Designing a minibinder against the methyltransferase RsmD

The target is the 16S rRNA (guanine(966)-N(2))-methyltransferase RsmD, with this sequence: MSKFRAQNTVRPTPAVVRKAIFDILQDVEDKTFVDLYAGKGFVGIEALRRGAREVIFVEKDPVLCIFIKNTVQKKKLSDKAKVYNLDAVHFLEQSSRAYDIIFADPPYESGELERLFKLFEKKLIVKENGLLILQHYKNESLRERLKALKIHKCYKYGDTLLTVYRR

The starting design is a 77-residue minibinder: EVIFENDKFKWKLRVVRKGGEDEEEDEDDDDDDEDDPIMDLALEILRKARKLMKDGKPGELTAQNKNLSITVELTPV

Modelled complex:
């Protein structure tokens, strides 16, 4: 395993990427925010801290869902948080709502990115003027258009990209 | 409040903190929060839940330490 301290810029820390996400978004005040593939939920928790009206965490691992719930309670942000132990695509398929901001960090080389693209081509789940932000690796192929969503900008942080689709 | 739903079971989660007083923790969160005791309790809950889910049975599961108590009400869908 070849790792270099100087080459750590190739793979940014999660905190760096999280800061970048919110630098891109600038303002989430009073927005509905979905943290798909939430993991430990740090992105969605930051959205709550920044005044999002509602944050929905979607995570298929029940251990991580418990972690998110505990963190949200510890930080006293529970009143605007919902945690779903569901597959991300299934959550979106079942939803009768559209959201202002959807953030998705699908697992690398899992097939999840393609599943998301197929869903977004069928279903408008981002509100008018809303955003879909995908965190992905530089080698993954993206679709430029997903029904009413179109790539607005792509930001590069080493091998990690944040691609913003706008409706 | 409904917290977790999956294809086979609904999970209603409650986390109760013992001791009452919040420590003033920073919130410069890094993703390396790996030694959080909540993860150990959550794994214990999952082990117990696995038995109920295998049998398709409802149940209430509790795991706790001196600082936290986690209760999960598990209901088949």
């Amino acid at each position: 395993m070849s790792k270099f301290r100087a080459q750590n810029t190739v793979r940014p820390t999660p905190a760096v990427v999280r800061k970048a996400i919110f630098d891109i978004l600038q303002d989430v005040e009073d927005k509905t925010f979905v943290d798909l593939y939430a993991g430990k939920g740090f992105v969605g928790i930051e959205a709550l801290r920044r005044g999002a009206r509602e944050v929905i965490f979607v995570e298929k691992d029940p251990v991580l869902c418990i972690f998110i719930k505990n963190t949200v309670q510890k930080k006293k942000l529970s009143d605007k948080a919902k945690v779903y132990n569901l597959d991300a695509v299934h959550f979106l398929e079942q939803s009768s709502r559209a959201y202002d901001i959807i953030f998705a960090d699908p697992p690398y080389e899992s097939g999840e990115l393609e599943r998301l693209f197929k869903l977004f081509e069928k279903k408008l789940i981002v509100k008018e003027n809303g955003l879909l932000i995908l965190q992905h690796y530089k080698n993954e192929s993206l679709r430029e258009r997903l029904k009413a969503l179109k790539i607005h900008k792509c930001y590069k942080y080493g091998d990690t990209l944040l691609t913003v689709y706008r409706r | 409040e409904v917290i977790f739903e999956n294809d086979k079971f609904k999970w209603k989660l409650r986390v109760v903190r013992k001791g009452g007083e919040d420590e003033e923790e920073d919130e410069d969160d890094d993703d390396d929060d790996e030694d959080d005791p909540i993860m150990d309790l959550a794994l214990e809950i999952l082990r117990k839940a696995r038995k109920l889910m295998k049998d398709g049975k409802p149940g209430e599961l509790t795991a706790q330490n001196k600082n936290l108590s986690i209760t999960v009400e598990l209901t088949p869908v």

The site centers on a target helix that runs through Pro62, Val63, Ile66, Phe67, Lys69, Asn70 and Gln73, and on a neighboring strand carrying Val83 and Asn85. The binder meets this surface with two strands and a helix, and also has a long acidic loop. All structures here are computed, and each change in binding is a model's estimate for that variant, not a measurement. Each variant is made from the baseline, the best design so far, and compared with it. Mutations are always in the binder.

What does N6Q do? Asn6, on the binder's first strand, only grazes the target's Asn85 and Leu86.

Result: A predicted loss, and the mutation is dropped. The model cannot place this variant on the target with confidence. Glutamine keeps the amide and adds one carbon, and the faint original contacts do not explain why that should matter.

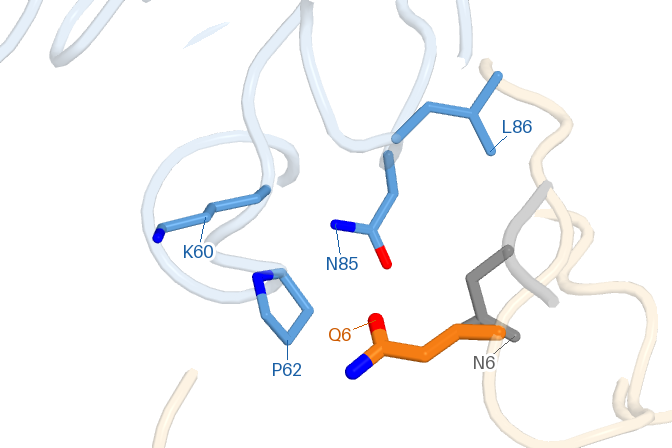
N6Q laid onto the earlier design's pose, with the old side chain in gray, the new one in orange and the target's Lys60, Pro62, Asn85 and Leu86 in blue. Only one of the repeated predictions is pictured each time, with dashes for its possible hydrogen bonds; only those that persist from model to model count as bonds in the text.

How does R17F fare? Arg17, on the second strand, hydrogen-bonds to the target's Asn70, including its backbone, and rests against Lys74.

Result: Predicted binding falls, so arginine stays. No reliable pose emerges. A phenyl ring cannot donate the hydrogen bonds that arginine makes, which probably suits this polar end of the target helix poorly.

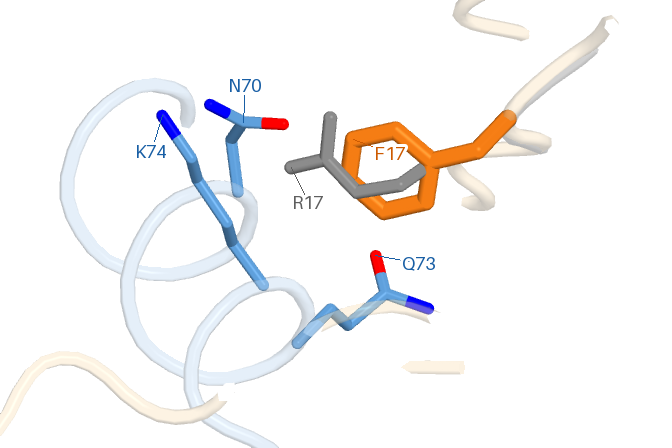
R17F laid onto the earlier design's pose, beside the target's Asn70, Gln73 and Lys74.

What happens when N6L, V15Y and D33W are combined? Asn6 brushes the target's Asn85 and Leu86, the backbone of Val15 hydrogen-bonds to Gln73, and the loop residue Asp33 lightly touches Lys40, Phe42 and Phe67.

Result: The predicted loss is large, and none is kept. The placement of the binder becomes uncertain. Tyrosine may crowd the spot where the second strand approaches the target helix, but either of the other mutations could be responsible.

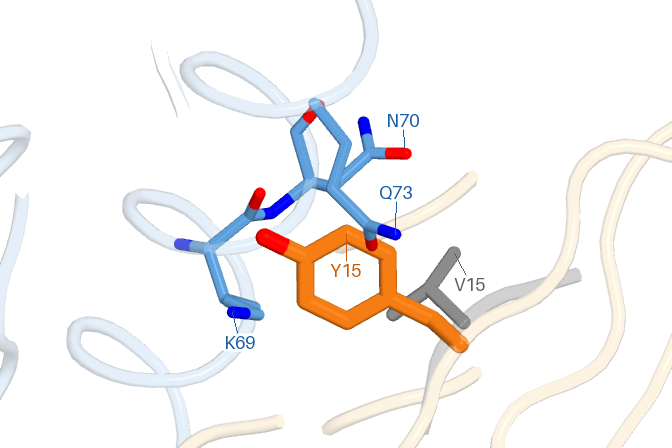
V15Y laid onto the earlier design's pose, with the target's Lys69, Asn70 and Gln73.

What about V15Q with E34W? Val15 makes its backbone hydrogen bond to the target's Gln73, while Glu34, in the loop, has no lasting contact.

Result: This pair gives a predicted loss and is set aside. Again there is no trustworthy pose. Glutamine gives up the branched, nonpolar shape that suits a strand, which may matter, though its effect cannot be separated from the tryptophan's.

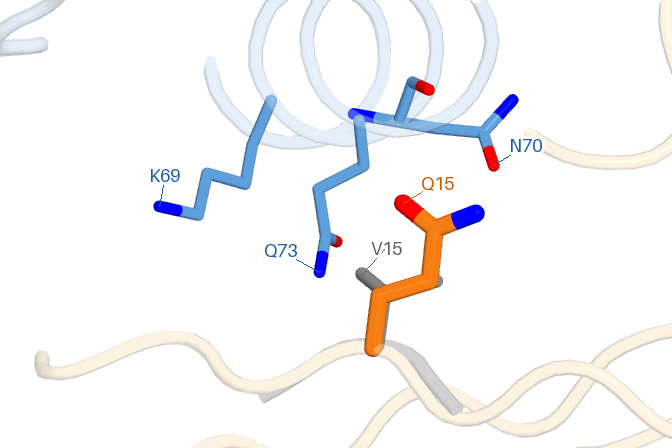
V15Q laid onto the earlier design's pose, near the target's Lys69, Asn70 and Gln73.

What do F4M, L13P and L46V do together? Phe4, on the first strand, lies against the target's Cys65, Ile66, Val83 and Asn85. Leu13, on the second, touches Ile66 and Lys69, and Leu46, in the helix, touches Val63.

Result: A predicted gain makes this variant the baseline. Met4 contacts the target's Pro62, Cys65, Ile66 and Val83, Pro13 keeps only Lys69, and Val46 reaches Pro62 as well as Val63. The backbones of the binder's Met4 and Ile3 now hydrogen-bond with that of Val83. Elsewhere, the binder's Ile38 leaves Ile66, and Arg17 loses its bond to the Asn70 backbone and sits near the like charge of Lys74. Less bulky side chains may let the two strands pair more closely, but no single mutation can take the credit.

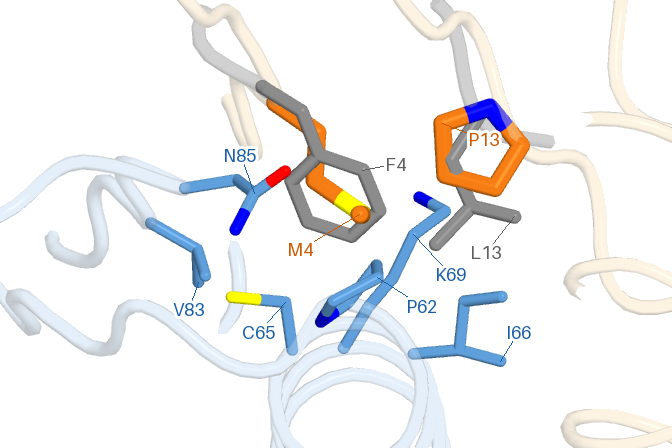
F4M and L13P among the target's Pro62, Cys65, Ile66, Lys69, Val83 and Asn85.

Does D22A matter? Asp22 lies in the binder's loop and makes no consistent contact with the target.

Result: Predicted binding is essentially unchanged, and the baseline stands. Alanine makes no contact either, so this particular negative charge appears dispensable.

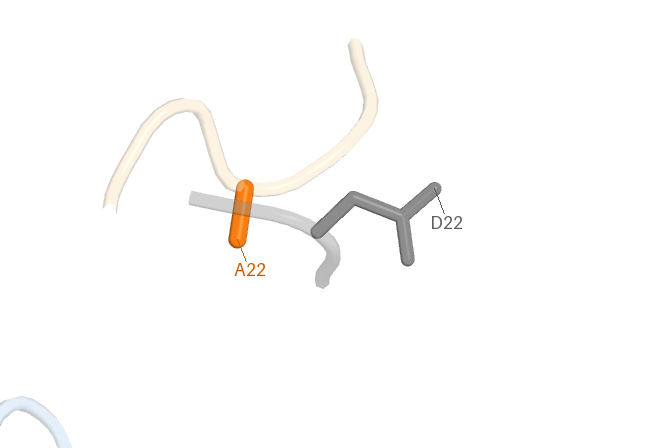
D22A, with no target residue close enough to be drawn.

How do E5I, M39A and A42V fare as a set? Glu5 pairs its backbone with that of the target's Asn85. In the binder's helix, Met39 sits against Val63 and Phe67, and Ala42 against Val63 and Ile66.

Result: They bring a large predicted loss and are discarded. The model finds no dependable arrangement. Alanine at 39 removes much of a hydrophobic contact, and valine at 42 adds bulk where the helices meet. Either could spoil the fit, and the strand mutation may contribute too.

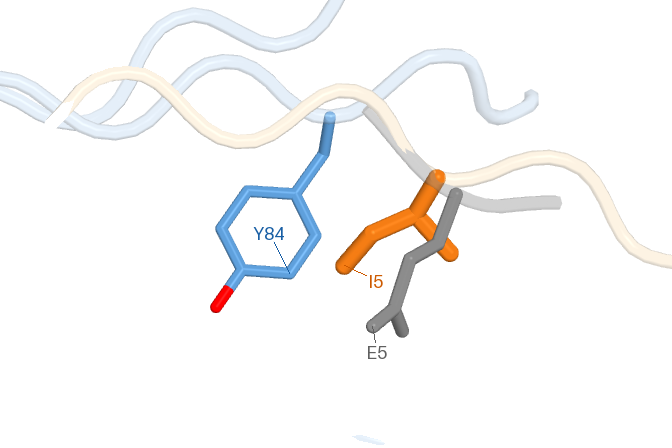
E5I next to the target's Tyr84.

What follows from E25R, M39Q and L43Y? Glu25, in the loop, has no persistent contact, Met39 rests on the target's Val63 and Phe67, and Leu43 just reaches Val63.

Result: The prediction is a loss, leaving the baseline as it was. Arg25 finds no partner and Tyr43 settles against Val63, while Gln39 only skims Lys40, Val63 and Phe67. A polar amide probably covers this hydrophobic patch less well than methionine, although the variant does not isolate that effect.

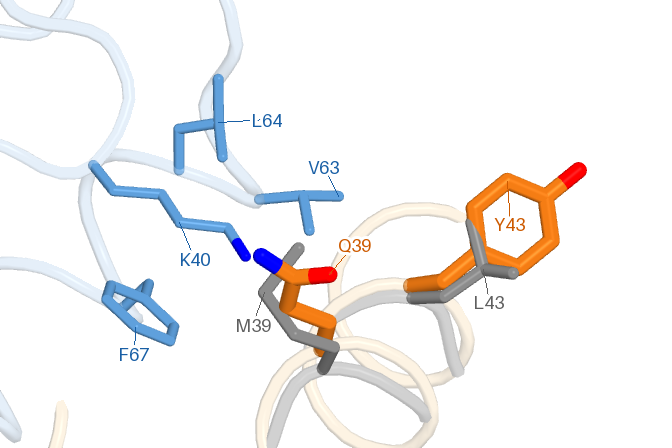
M39Q and L43Y with the target's Lys40, Val63, Leu64 and Phe67.

What does V15I change? In the current baseline, Val15 lies against the target's Asn70 and hydrogen-bonds through its backbone to Gln73.

Result: Predicted binding improves, and Ile15 is carried forward. It keeps both interactions and also reaches Lys69. Isoleucine retains valine's branching, and its extra carbon probably meets the nonpolar stem of the lysine. The tyrosine and glutamine tried earlier both lack that shape, though each came with other mutations.

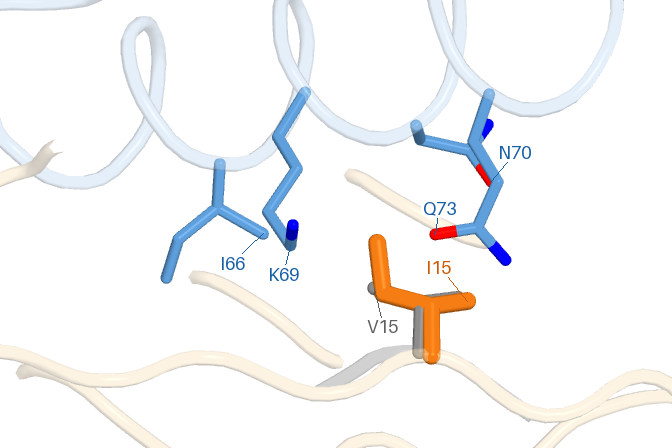
V15I beside the target's Ile66, Lys69, Asn70 and Gln73.

What does N6Q do on this baseline? Asn6 now has no regular contact with the target.

Result: This time it is a predicted gain, and Gln6 joins the baseline. It lightly touches the target's Pro62 and Asn85, which hardly explains the improvement. The same mutation gave a predicted loss in the starting design, so its value seems to depend on its surroundings, perhaps on how the first strand now sits.

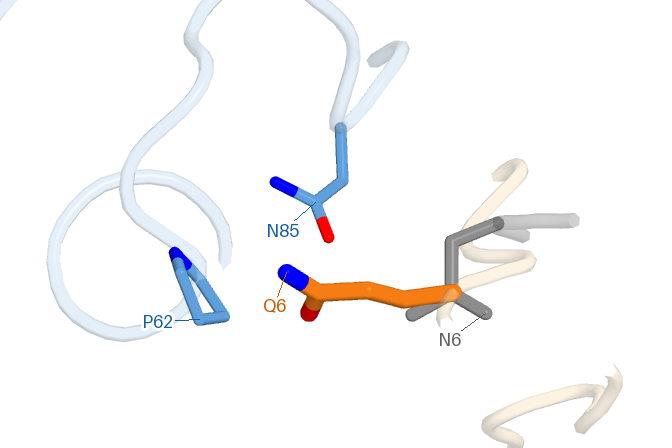
N6Q with the target's Pro62 and Asn85, the old binder laid onto the new pose.

What is the effect of reversing a charge with R14E? Arg14, on the second strand, has only a glancing contact with the target's Lys69.

Result: There is no real predicted change, and the mutation is not kept. Glu14 is just as loosely in touch with Lys69 and forms no salt bridge, probably because the opposite charges are not held close. The binder's Gln6 gains packing and a hydrogen bond with Asn85, without a net benefit.

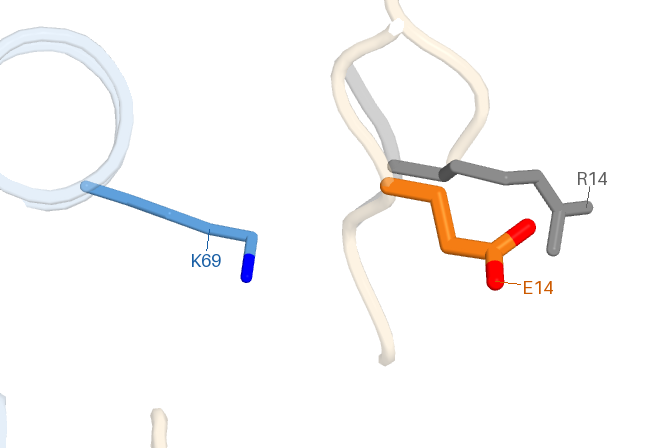
R14E near the target's Lys69.

How does I38F fare alongside L68H? Ile38, in the binder's helix, contacts the target's Phe67 and Asn70. Leu68, on the fourth strand, has no settled contact.

Result: The pair yields a predicted gain and becomes the baseline. Phe38 spans Ile66, Phe67 and Asn70, His68 brushes Asn70, and Gln6 hydrogen-bonds to Asn85. Some packing is lost: Met4 with the target's Cys65, Trp11 with Pro62, and Arg17 with Lys74. The broad ring plausibly covers the target helix better, but histidine's share is unknown.

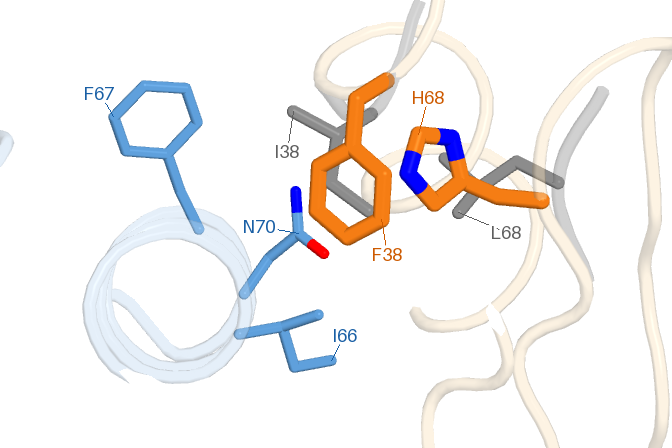
I38F and L68H with the target's Ile66, Phe67 and Asn70.

What does adding a hydroxyl through F38Y do? Phe38 lies across the target's Ile66, Phe67 and Asn70.

Result: A large predicted loss follows, so phenylalanine stays. Tyr38 keeps these contacts and even hydrogen-bonds to the Ile66 backbone. The binder's Arg17 regains Lys74, while Met39 loses Leu64. The contacts alone do not explain so big a drop. Burying a hydroxyl here may cost more than its bond returns.

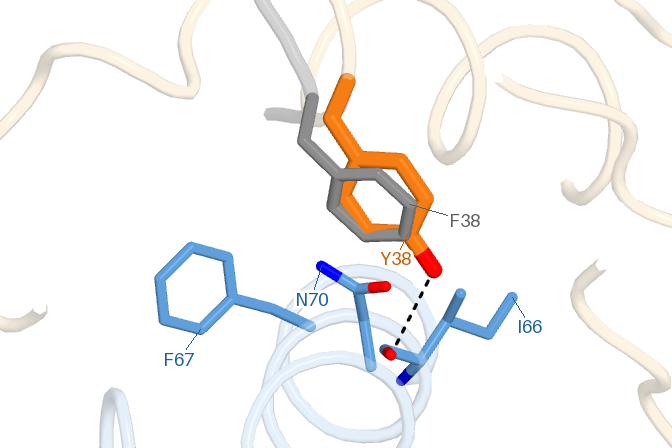
F38Y against the target's Ile66, Phe67 and Asn70.

What happens with D30F? Asp30 is a loop residue with no stable partner on the target.

Result: The prediction stays about level, and the baseline is retained. Phe30 only grazes the target's Arg18 and Phe42. A ring on a presumably mobile loop probably buries too little surface to help.

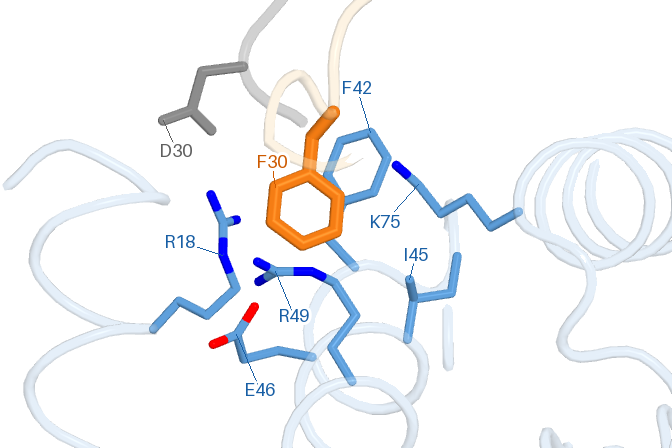
D30F with the target's Arg18, Phe42, Ile45, Glu46, Arg49 and Lys75, the old binder laid onto the new pose.

What do E34Y, F38N and M39L do in combination? Glu34 has no lasting contact, Phe38 covers the target's Ile66, Phe67 and Asn70, and Met39 touches Val63, Leu64 and Phe67.

Result: Predicted binding drops sharply, and all are dropped. The model cannot settle on a pose. Two neighboring hydrophobic contacts are altered at once, and replacing the ring with a small amide is the most drastic change among them.

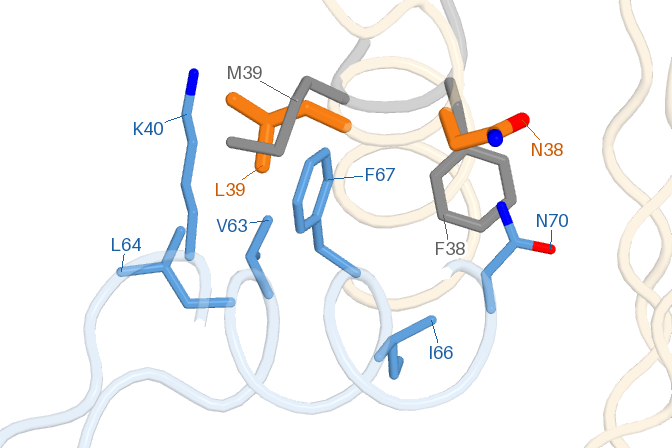
M39L and F38N with the target's Lys40, Val63, Leu64, Ile66, Phe67 and Asn70.

And what does F38N do alone? It replaces the ring resting on the target's Ile66, Phe67 and Asn70, with Glu34 and Met39 left in place.

Result: This too is a large predicted loss, with no convincing pose, and it is not kept. The mutation is therefore enough to account for the previous outcome, and the effects of E34Y and M39L remain unknown. Taken with tyrosine and isoleucine, it suggests that position 38 needs nonpolar bulk.

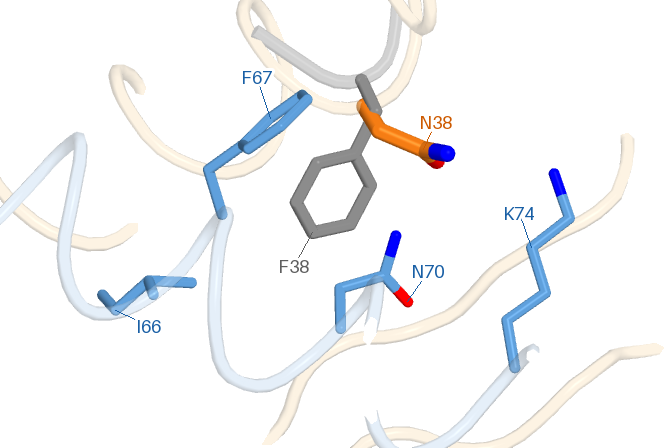
F38N beside the target's Ile66, Phe67, Asn70 and Lys74.

The best design overall carries F4M, N6Q, L13P, V15I, I38F, L46V and L68H. It shows a large predicted gain over the start, and its interface is modelled with confidence. Its sequence is: EVIMEQDKFKWKPRIVRKGGEDEEEDEDDDDDDEDDPFMDLALEIVRKARKLMKDGKPGELTAQNKNHSITVELTPV

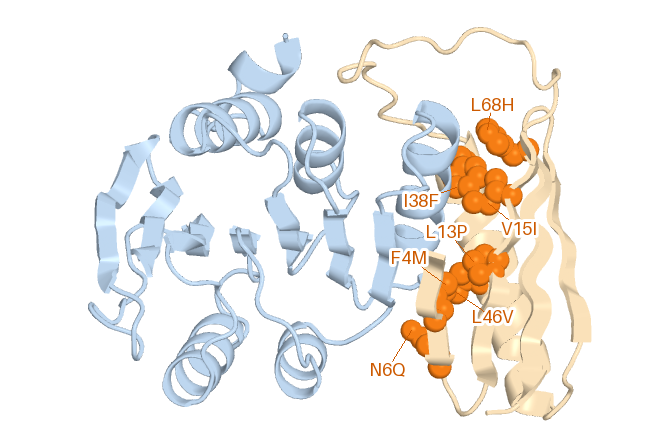
The whole final complex, with the target in pale blue, the binder in pale orange and the side chains that differ from the start as orange spheres.

So what does this target want from a binder? The predictions favor a nonpolar helix face over the target's Pro62, Val63, Leu64, Ile66 and Phe67. Phenylalanine at binder position 38 and methionine at 39 supply it, supported by Ala42, Leu43 and Val46. They also favor an edge strand that pairs with the target's own: the backbones of Glu1 and Ile3 bond along Ala81, Val83 and Asn85. Met4 rests on Pro62 and Asn85, and Gln6 offers Asn85 an amide, a choice favored only in the later setting.

On the second strand, the predictions favor branched, nonpolar isoleucine at 15 against the target's Lys69 and Asn70, with its backbone bonded to Gln73 and Pro13 nearby on Lys69. The loop's Asp29 forms salt bridges with Arg49 and Lys75, though it was never varied.

The clearest things to avoid are a polar group at 38, even one that makes a hydrogen bond, and, as seen in the starting design, phenylalanine in place of Arg17. Combined mutations also caution against a small or polar residue at 39, extra bulk at 42, and tyrosine or glutamine at 15. The mutations tried at 14, 22 and 30, which have little or no target contact, make little predicted difference.